Researcher: The target is a MarR family transcriptional regulator from Eubacterium, possibly just one domain. Its sequence is: MDDKKKYYEEKAKELLNFNMMAKQSKMSDNLHKMARGEAIMLECLAHSDNGLMPNEIAKSAHVSTARVAAFLKAVEKKGYIQRISLEGDRRKVNIVLTDIGWDAVKDRRERMLKGVVAYLERLGEEDTENLLRILEKTRTIMKENNDMKGKQ

The starting minibinder, 63 residues long, is: MSLSELIKEFFEKLEKAKNEEELEKALPILSRILRKIFKDDKDIDDDDIDLMAFLILRYIVSS

Backbone model:
Amino acid sequence: MDDKKKYYEEKAKELLNFNMMAKQSKMSDNLHKMARGEAIMLECLAHSDNGLMPNEIAKSAHVSTARVAAFLKAVEKKGYIQRISLEGDRRKVNIVLTDIGWDAVKDRRERMLKGVVAYLERLGEEDTENLLRILEKTRTIMKENNDMKGKQ
Amino acid sequence: MSLSELIKEFFEKLEKAKNEEELEKALPILSRILRKIFKDDKDIDDDDIDLMAFLILRYIVSS
């Protein structure tokens, strides 16, 4: 991997942080309540060591238990997950990714990172840095707005 | 419509957002921007675009 490709990969990974367990601000926690879809819940499973119980998926992805039930039904049909009893207790069932599920997660990550890297390469180093600087300035503006809302 | 108009609308919505409902309205605009950026990339589908929009918005609003 040459140095320029590594630079763009680092910047793409900064923008596309797939870790759903990362520490978050109050504003980004509210954004998580808006997040929906199969891909986010699969990423939550991908970052667990031993899988998650359905209620843990709901907490990590900030979605209702009804939405988790629909998700589990859909991805089980696709072969992406399996259910595993922990320590022989049938009442405590963890959801884990199968090999097919892991491949689906990795393929999505690779497509997304490759796409963003290719776009940043077309921008060039100077415009990539300017884009990130503008986004960081926007973070400051959003923090100021959030602080003002908190005082009301 | 144009990419520049969408970008302007996106940042205006972010700056003016007062609550979760208003912030949520910025996500579809970001998805439209990303679709224009990646329109010729046959490997990037709509689900990829929507996840990408969420991750980038989270990056912007995280401290």

What is the site like?

Modeller: It spans helices and loops, mixing hydrophobic side chains with arginines and accessible backbone. Every structure and binding effect here is computed, not measured.

Researcher: Are E to R at position 24 and I to L at position 44 favourable replacements in the binder?

Modeller: No, they are predicted to be unfavourable. Position 24 still rests on target M34, and loop position 44 adds target M112 to R111, but binder D48 loses M112 and L51 loses target F18. Neither replacement can be blamed alone. The start remains the incumbent, our best design so far.

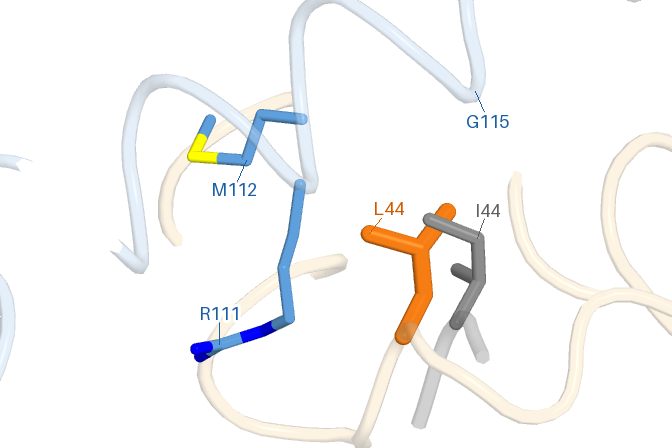
I to L at position 44 near target R111, M112 and G115, with the old side chain gray, the new orange and target residues blue. Here and below, any dashes link polar atoms that lie close in one sampled model; the text counts only contacts that most of the models share.

Researcher: Would F to Y at position 38 with L to K at position 55 disrupt binding?

Modeller: Yes, predicted binding is severely disrupted, with no reliable placement. Binder F38 lies against target G115, V116 and Y119, and L55 against target L16 and F18. These largely nonpolar patches may reject the hydroxyl, the charge or both.

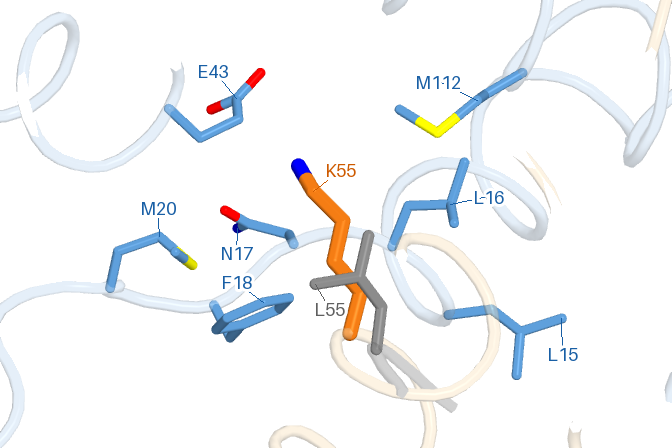
L to K at position 55, with target L16 and F18.

Researcher: Does L to I at position 55 with I to L at position 60 enhance binding?

Modeller: Yes, modelled binding improves, and both carry forward. In the binder's third helix, I55 keeps target L16 and F18 and adds N17, M20 and M21, while L60 adds target R139 to L135 and T138. Different branching may fit better, though the pose also shifts.

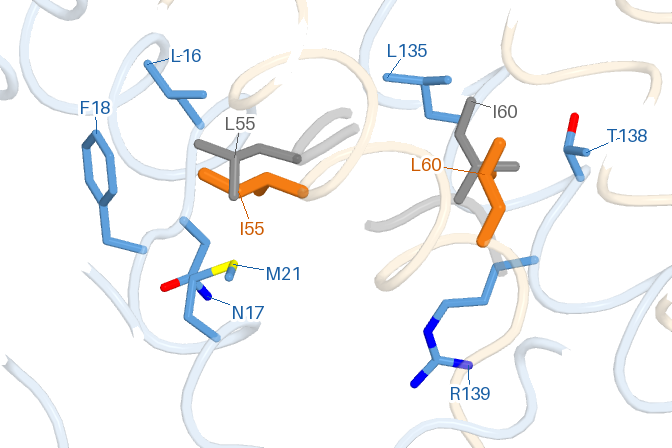
L to I at position 55 and I to L at position 60, with target L16, F18, L135 and T138.

Researcher: Is the variant with D to N at position 45 and L to H at position 60 stronger than the incumbent?

Modeller: No, it is predicted to be far weaker, and its position is uncertain. Binder D45 pairs with target R108, and L60 meets target L135, T138 and R139. Removing that charge or adding polarity at 60 could be responsible.

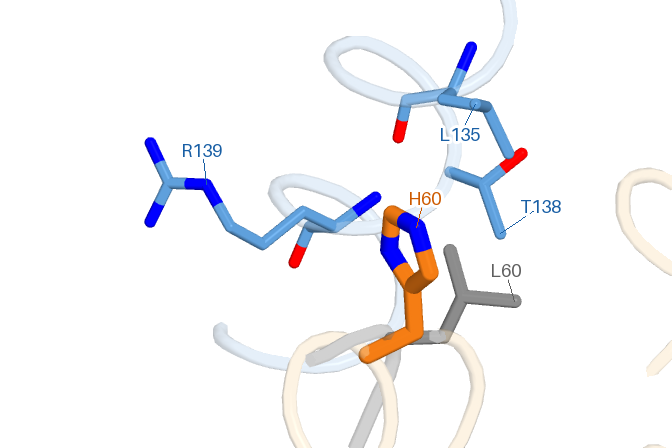
L to H at position 60, with target L135, T138 and R139.

Researcher: Would L to A at position 51 with M to V at position 52 be a gain or a loss?

Modeller: A large predicted loss, without a dependable complex. Binder L51 nestles among target F18, M21, A39, I40, E43 and M112, and M52 touches target L16 and M112. Shorter side chains probably leave that space underfilled.

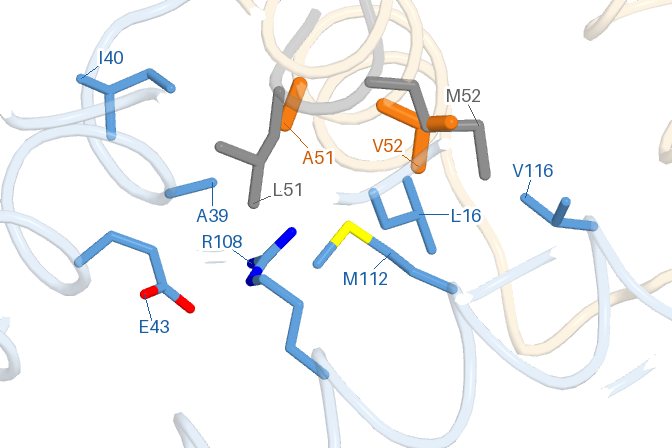
L to A at position 51 and M to V at position 52, with target L16, I40 and M112.

Researcher: Can the variant with I to F at positions 37 and 44 out-bind the incumbent?

Modeller: No, it is expected to fall far short. Position 37 keeps target Y119, and 44 goes from grazing target M112 and G115 to pressing against them. Binder D47 loses a hydrogen bond to target A39, but the contacts do not explain so large a drop.

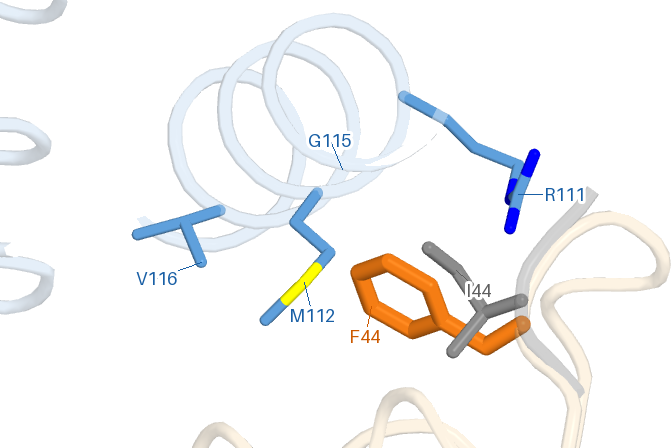
I to F at position 44, with target R111, M112 and G115.

Researcher: Are F to R at position 38 and D to N at position 47 favourable?

Modeller: No, they are computed as strongly unfavourable, with no trustworthy arrangement. Binder D47 hydrogen-bonds to the backbone of target G37, E38 and A39 and pairs with R108. Neutralising it may weaken that anchor, while arginine at 38 brings charge to a hydrophobic patch.

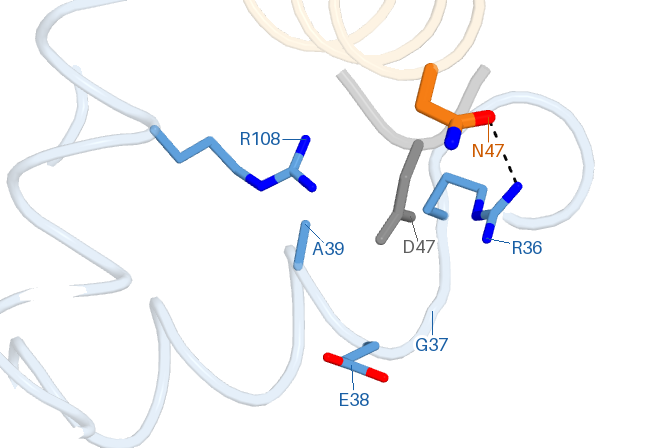
D to N at position 47, with target G37, E38, A39 and R108.

Researcher: Would E to D at position 20 with Y to L at position 59 disrupt binding?

Modeller: Yes, badly, in the prediction. Position 20 leaves target S28 and only brushes K26. Position 59 keeps target M20 but loses L135, R139 and a hydrogen bond to E136, plausibly because leucine lacks tyrosine's reach and hydroxyl.

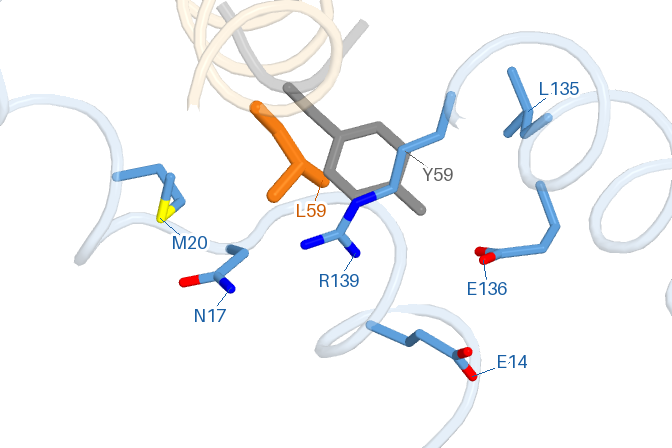
Y to L at position 59, with target M20, L135, E136 and R139.

Researcher: Does D to E at position 47 with L to F at position 51 enhance binding?

Modeller: No, modelled binding drops sharply. Binder E47 keeps the salt bridge to target R108 but loses the backbone hydrogen bonds, and F51 loses target F18. The ring may be too bulky, though its effect is not isolated.

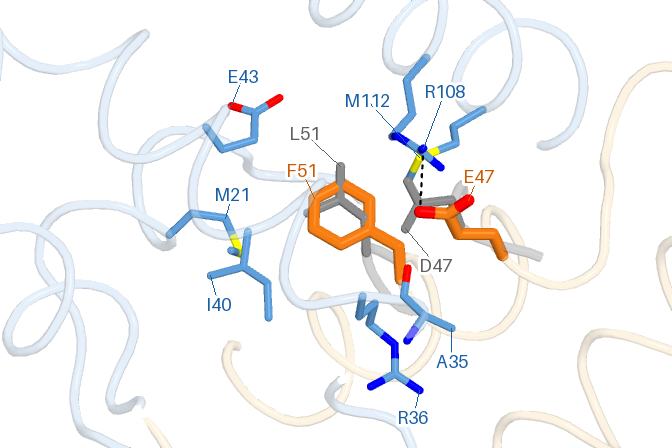
L to F at position 51 and D to E at position 47, with target M21, I40, R108 and M112.

Researcher: Is the variant with E to V at position 24 and F to E at position 54 stronger?

Modeller: No, it is predicted to be much weaker and cannot be placed reliably. Valine cannot make binder E24's hydrogen bond to the target L31 backbone. Binder F54 sits among target M21, M27, R36, I40 and H62, where a carboxylate probably substitutes poorly for a ring.

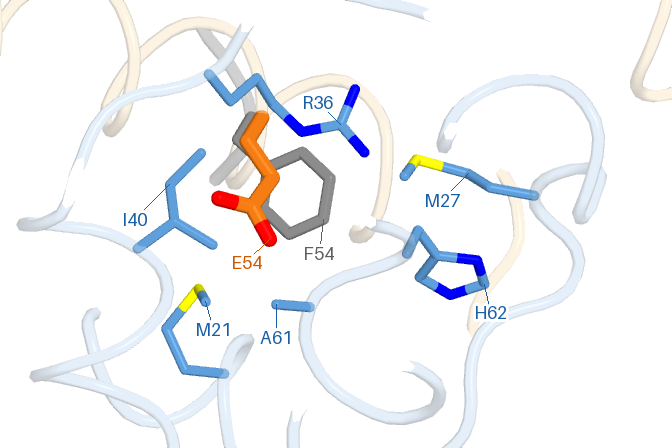
F to E at position 54, overlaid on the incumbent's pose, with target M21, M27, I40 and H62.

Researcher: Would E to R at position 20 with D to P at position 47 be a gain or a loss?

Modeller: A heavy computed loss. Position 20 moves from target S28 to D29 and N30. Proline at 47 merely skims target A39 and R108, and giving up the acid's hydrogen bonds and salt bridge is a likely cost.

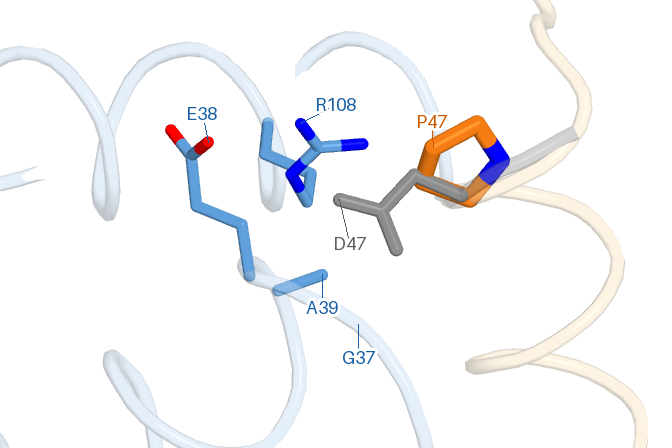
D to P at position 47, with target G37, E38, A39 and R108.

Researcher: Can the variant with E to D at position 21 and I to N at position 55 out-bind the incumbent?

Modeller: No, it is predicted to fall far short. Position 21 hardly engages the target either way. Binder N55 trades isoleucine's broad packing for a hydrogen bond to the target L16 backbone, apparently a poor exchange, and binder D47 loses backbone bonds too.

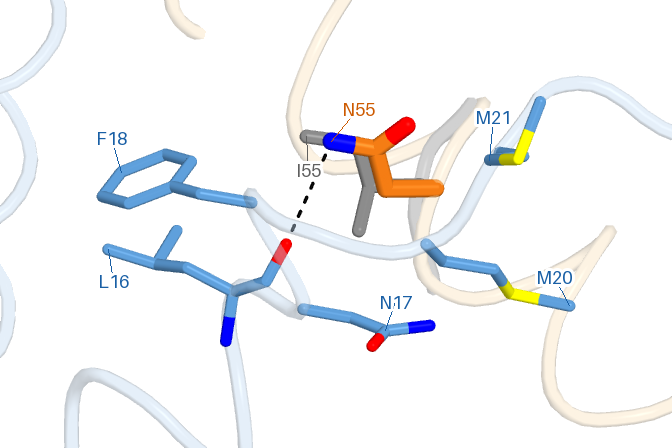
I to N at position 55, with target L16, F18, M20 and M21.

Researcher: Are D to Q at position 48 and R to Y at position 58 favourable?

Modeller: No, the prediction is very unfavourable and leaves the binding mode unresolved. Binder D48 forms a salt bridge with target R108, and R58 hydrogen-bonds to the backbone of target M20, M21 and S60. Glutamine lacks the charge and tyrosine the multiple donors, so either could matter.

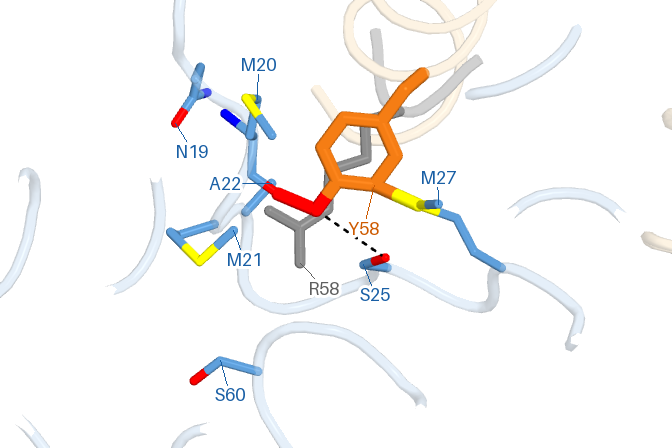
R to Y at position 58, with target M20, M21 and S60.

Researcher: Would E to F at position 15 with D to E at position 47 disrupt binding?

Modeller: No, predicted binding is enhanced, and both carry forward. Position 15, in the first helix, goes from no lasting contact to covering target T138, I141 and M142. Binder E47 keeps backbone bonds to target E38 and A39 but loses G37 and R108. The new hydrophobic contact may drive the gain, and this result points suspicion at F51 in the earlier E47 variant.

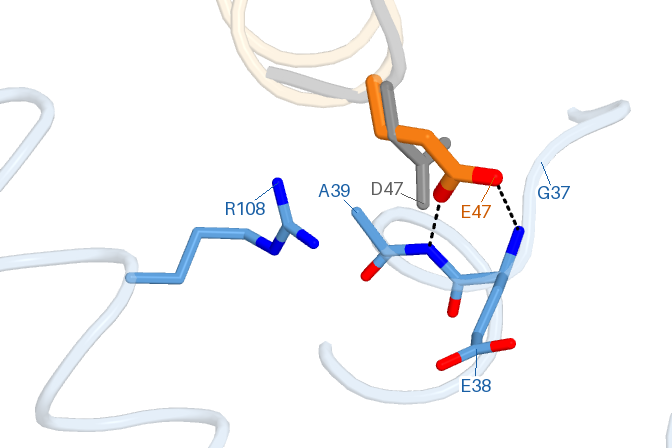
D to E at position 47, with target G37, E38, A39 and R108.

Researcher: Does L to F at position 27 with D to E at position 50 enhance binding?

Modeller: Yes, computed binding improves, making this the incumbent. Position 27, in the second helix, adds target L31 and A35 to M34. Position 50, previously just grazing target I40, now meets A35 and hydrogen-bonds to the R36 and G37 backbone. Extra reach plausibly helps at either position.

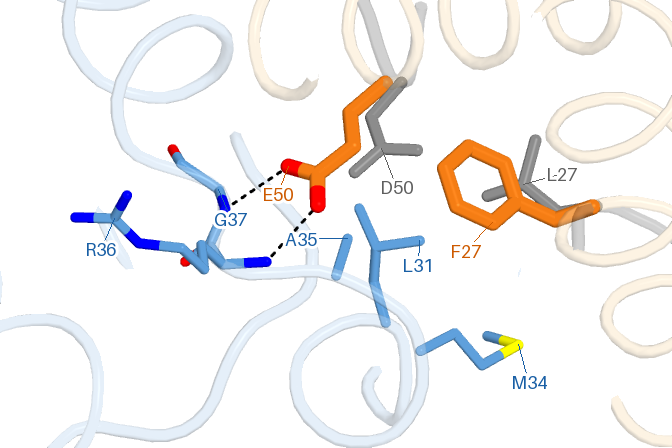
D to E at position 50 and L to F at position 27, with target L31, M34, A35, R36 and G37.

Researcher: Is the variant with D to E at position 43 and R to K at position 58 stronger?

Modeller: No, it is predicted to be about equivalent, so the incumbent stays. Position 43 loses its backbone hydrogen bond to target R111. Binder K58 keeps only the backbone bond to target K23, but lies along M20, K23 and S25, which may compensate.

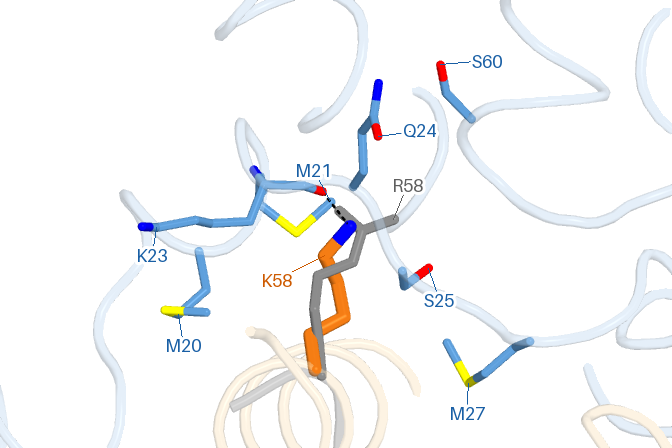
R to K at position 58, with target M20, K23, S25 and S60.

Researcher: Which design is best overall?

Modeller: The one carrying F15, F27, E47, E50, I55 and L60, predicted to bind far better than the start: MSLSELIKEFFEKLFKAKNEEELEKAFPILSRILRKIFKDDKDIDDEDIELMAFIILRYLVSS

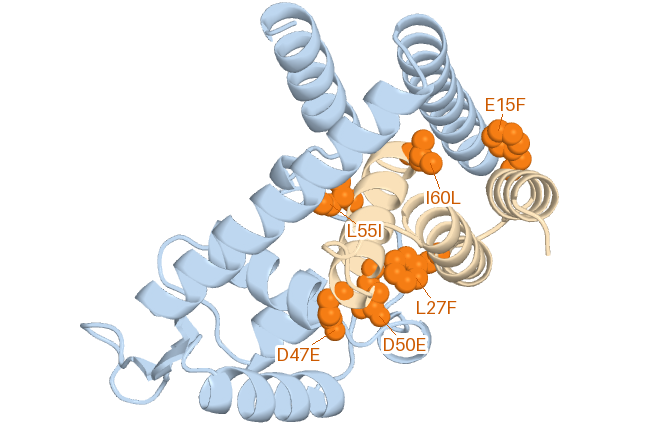
The final complex, target pale blue and binder pale orange, with side chains that differ from the start as orange spheres.

Researcher: What does this target want from a binder?

Modeller: The predictions favour a hydrophobic face on the binder's third helix: L51, M52, F54 and I55 against the region around target L16, F18, M21, I40 and M112, with binder Y59 and L60 beside target L135. Phenylalanines at binder positions 15, 27 and 38 extend that surface.

Around it, they favour acids at binder positions 47 and 50 for the target backbone from R36 to A39, acids at 45 and 48 for target R108, and a long basic side chain at 58.

They disfavour polar or charged replacements in the hydrophobic patches, shrinking 51 and 52, removing the acids, and phenylalanine at 51 or at 37 and 44 together. Since replacements come in pairs, each single-position preference remains an inference.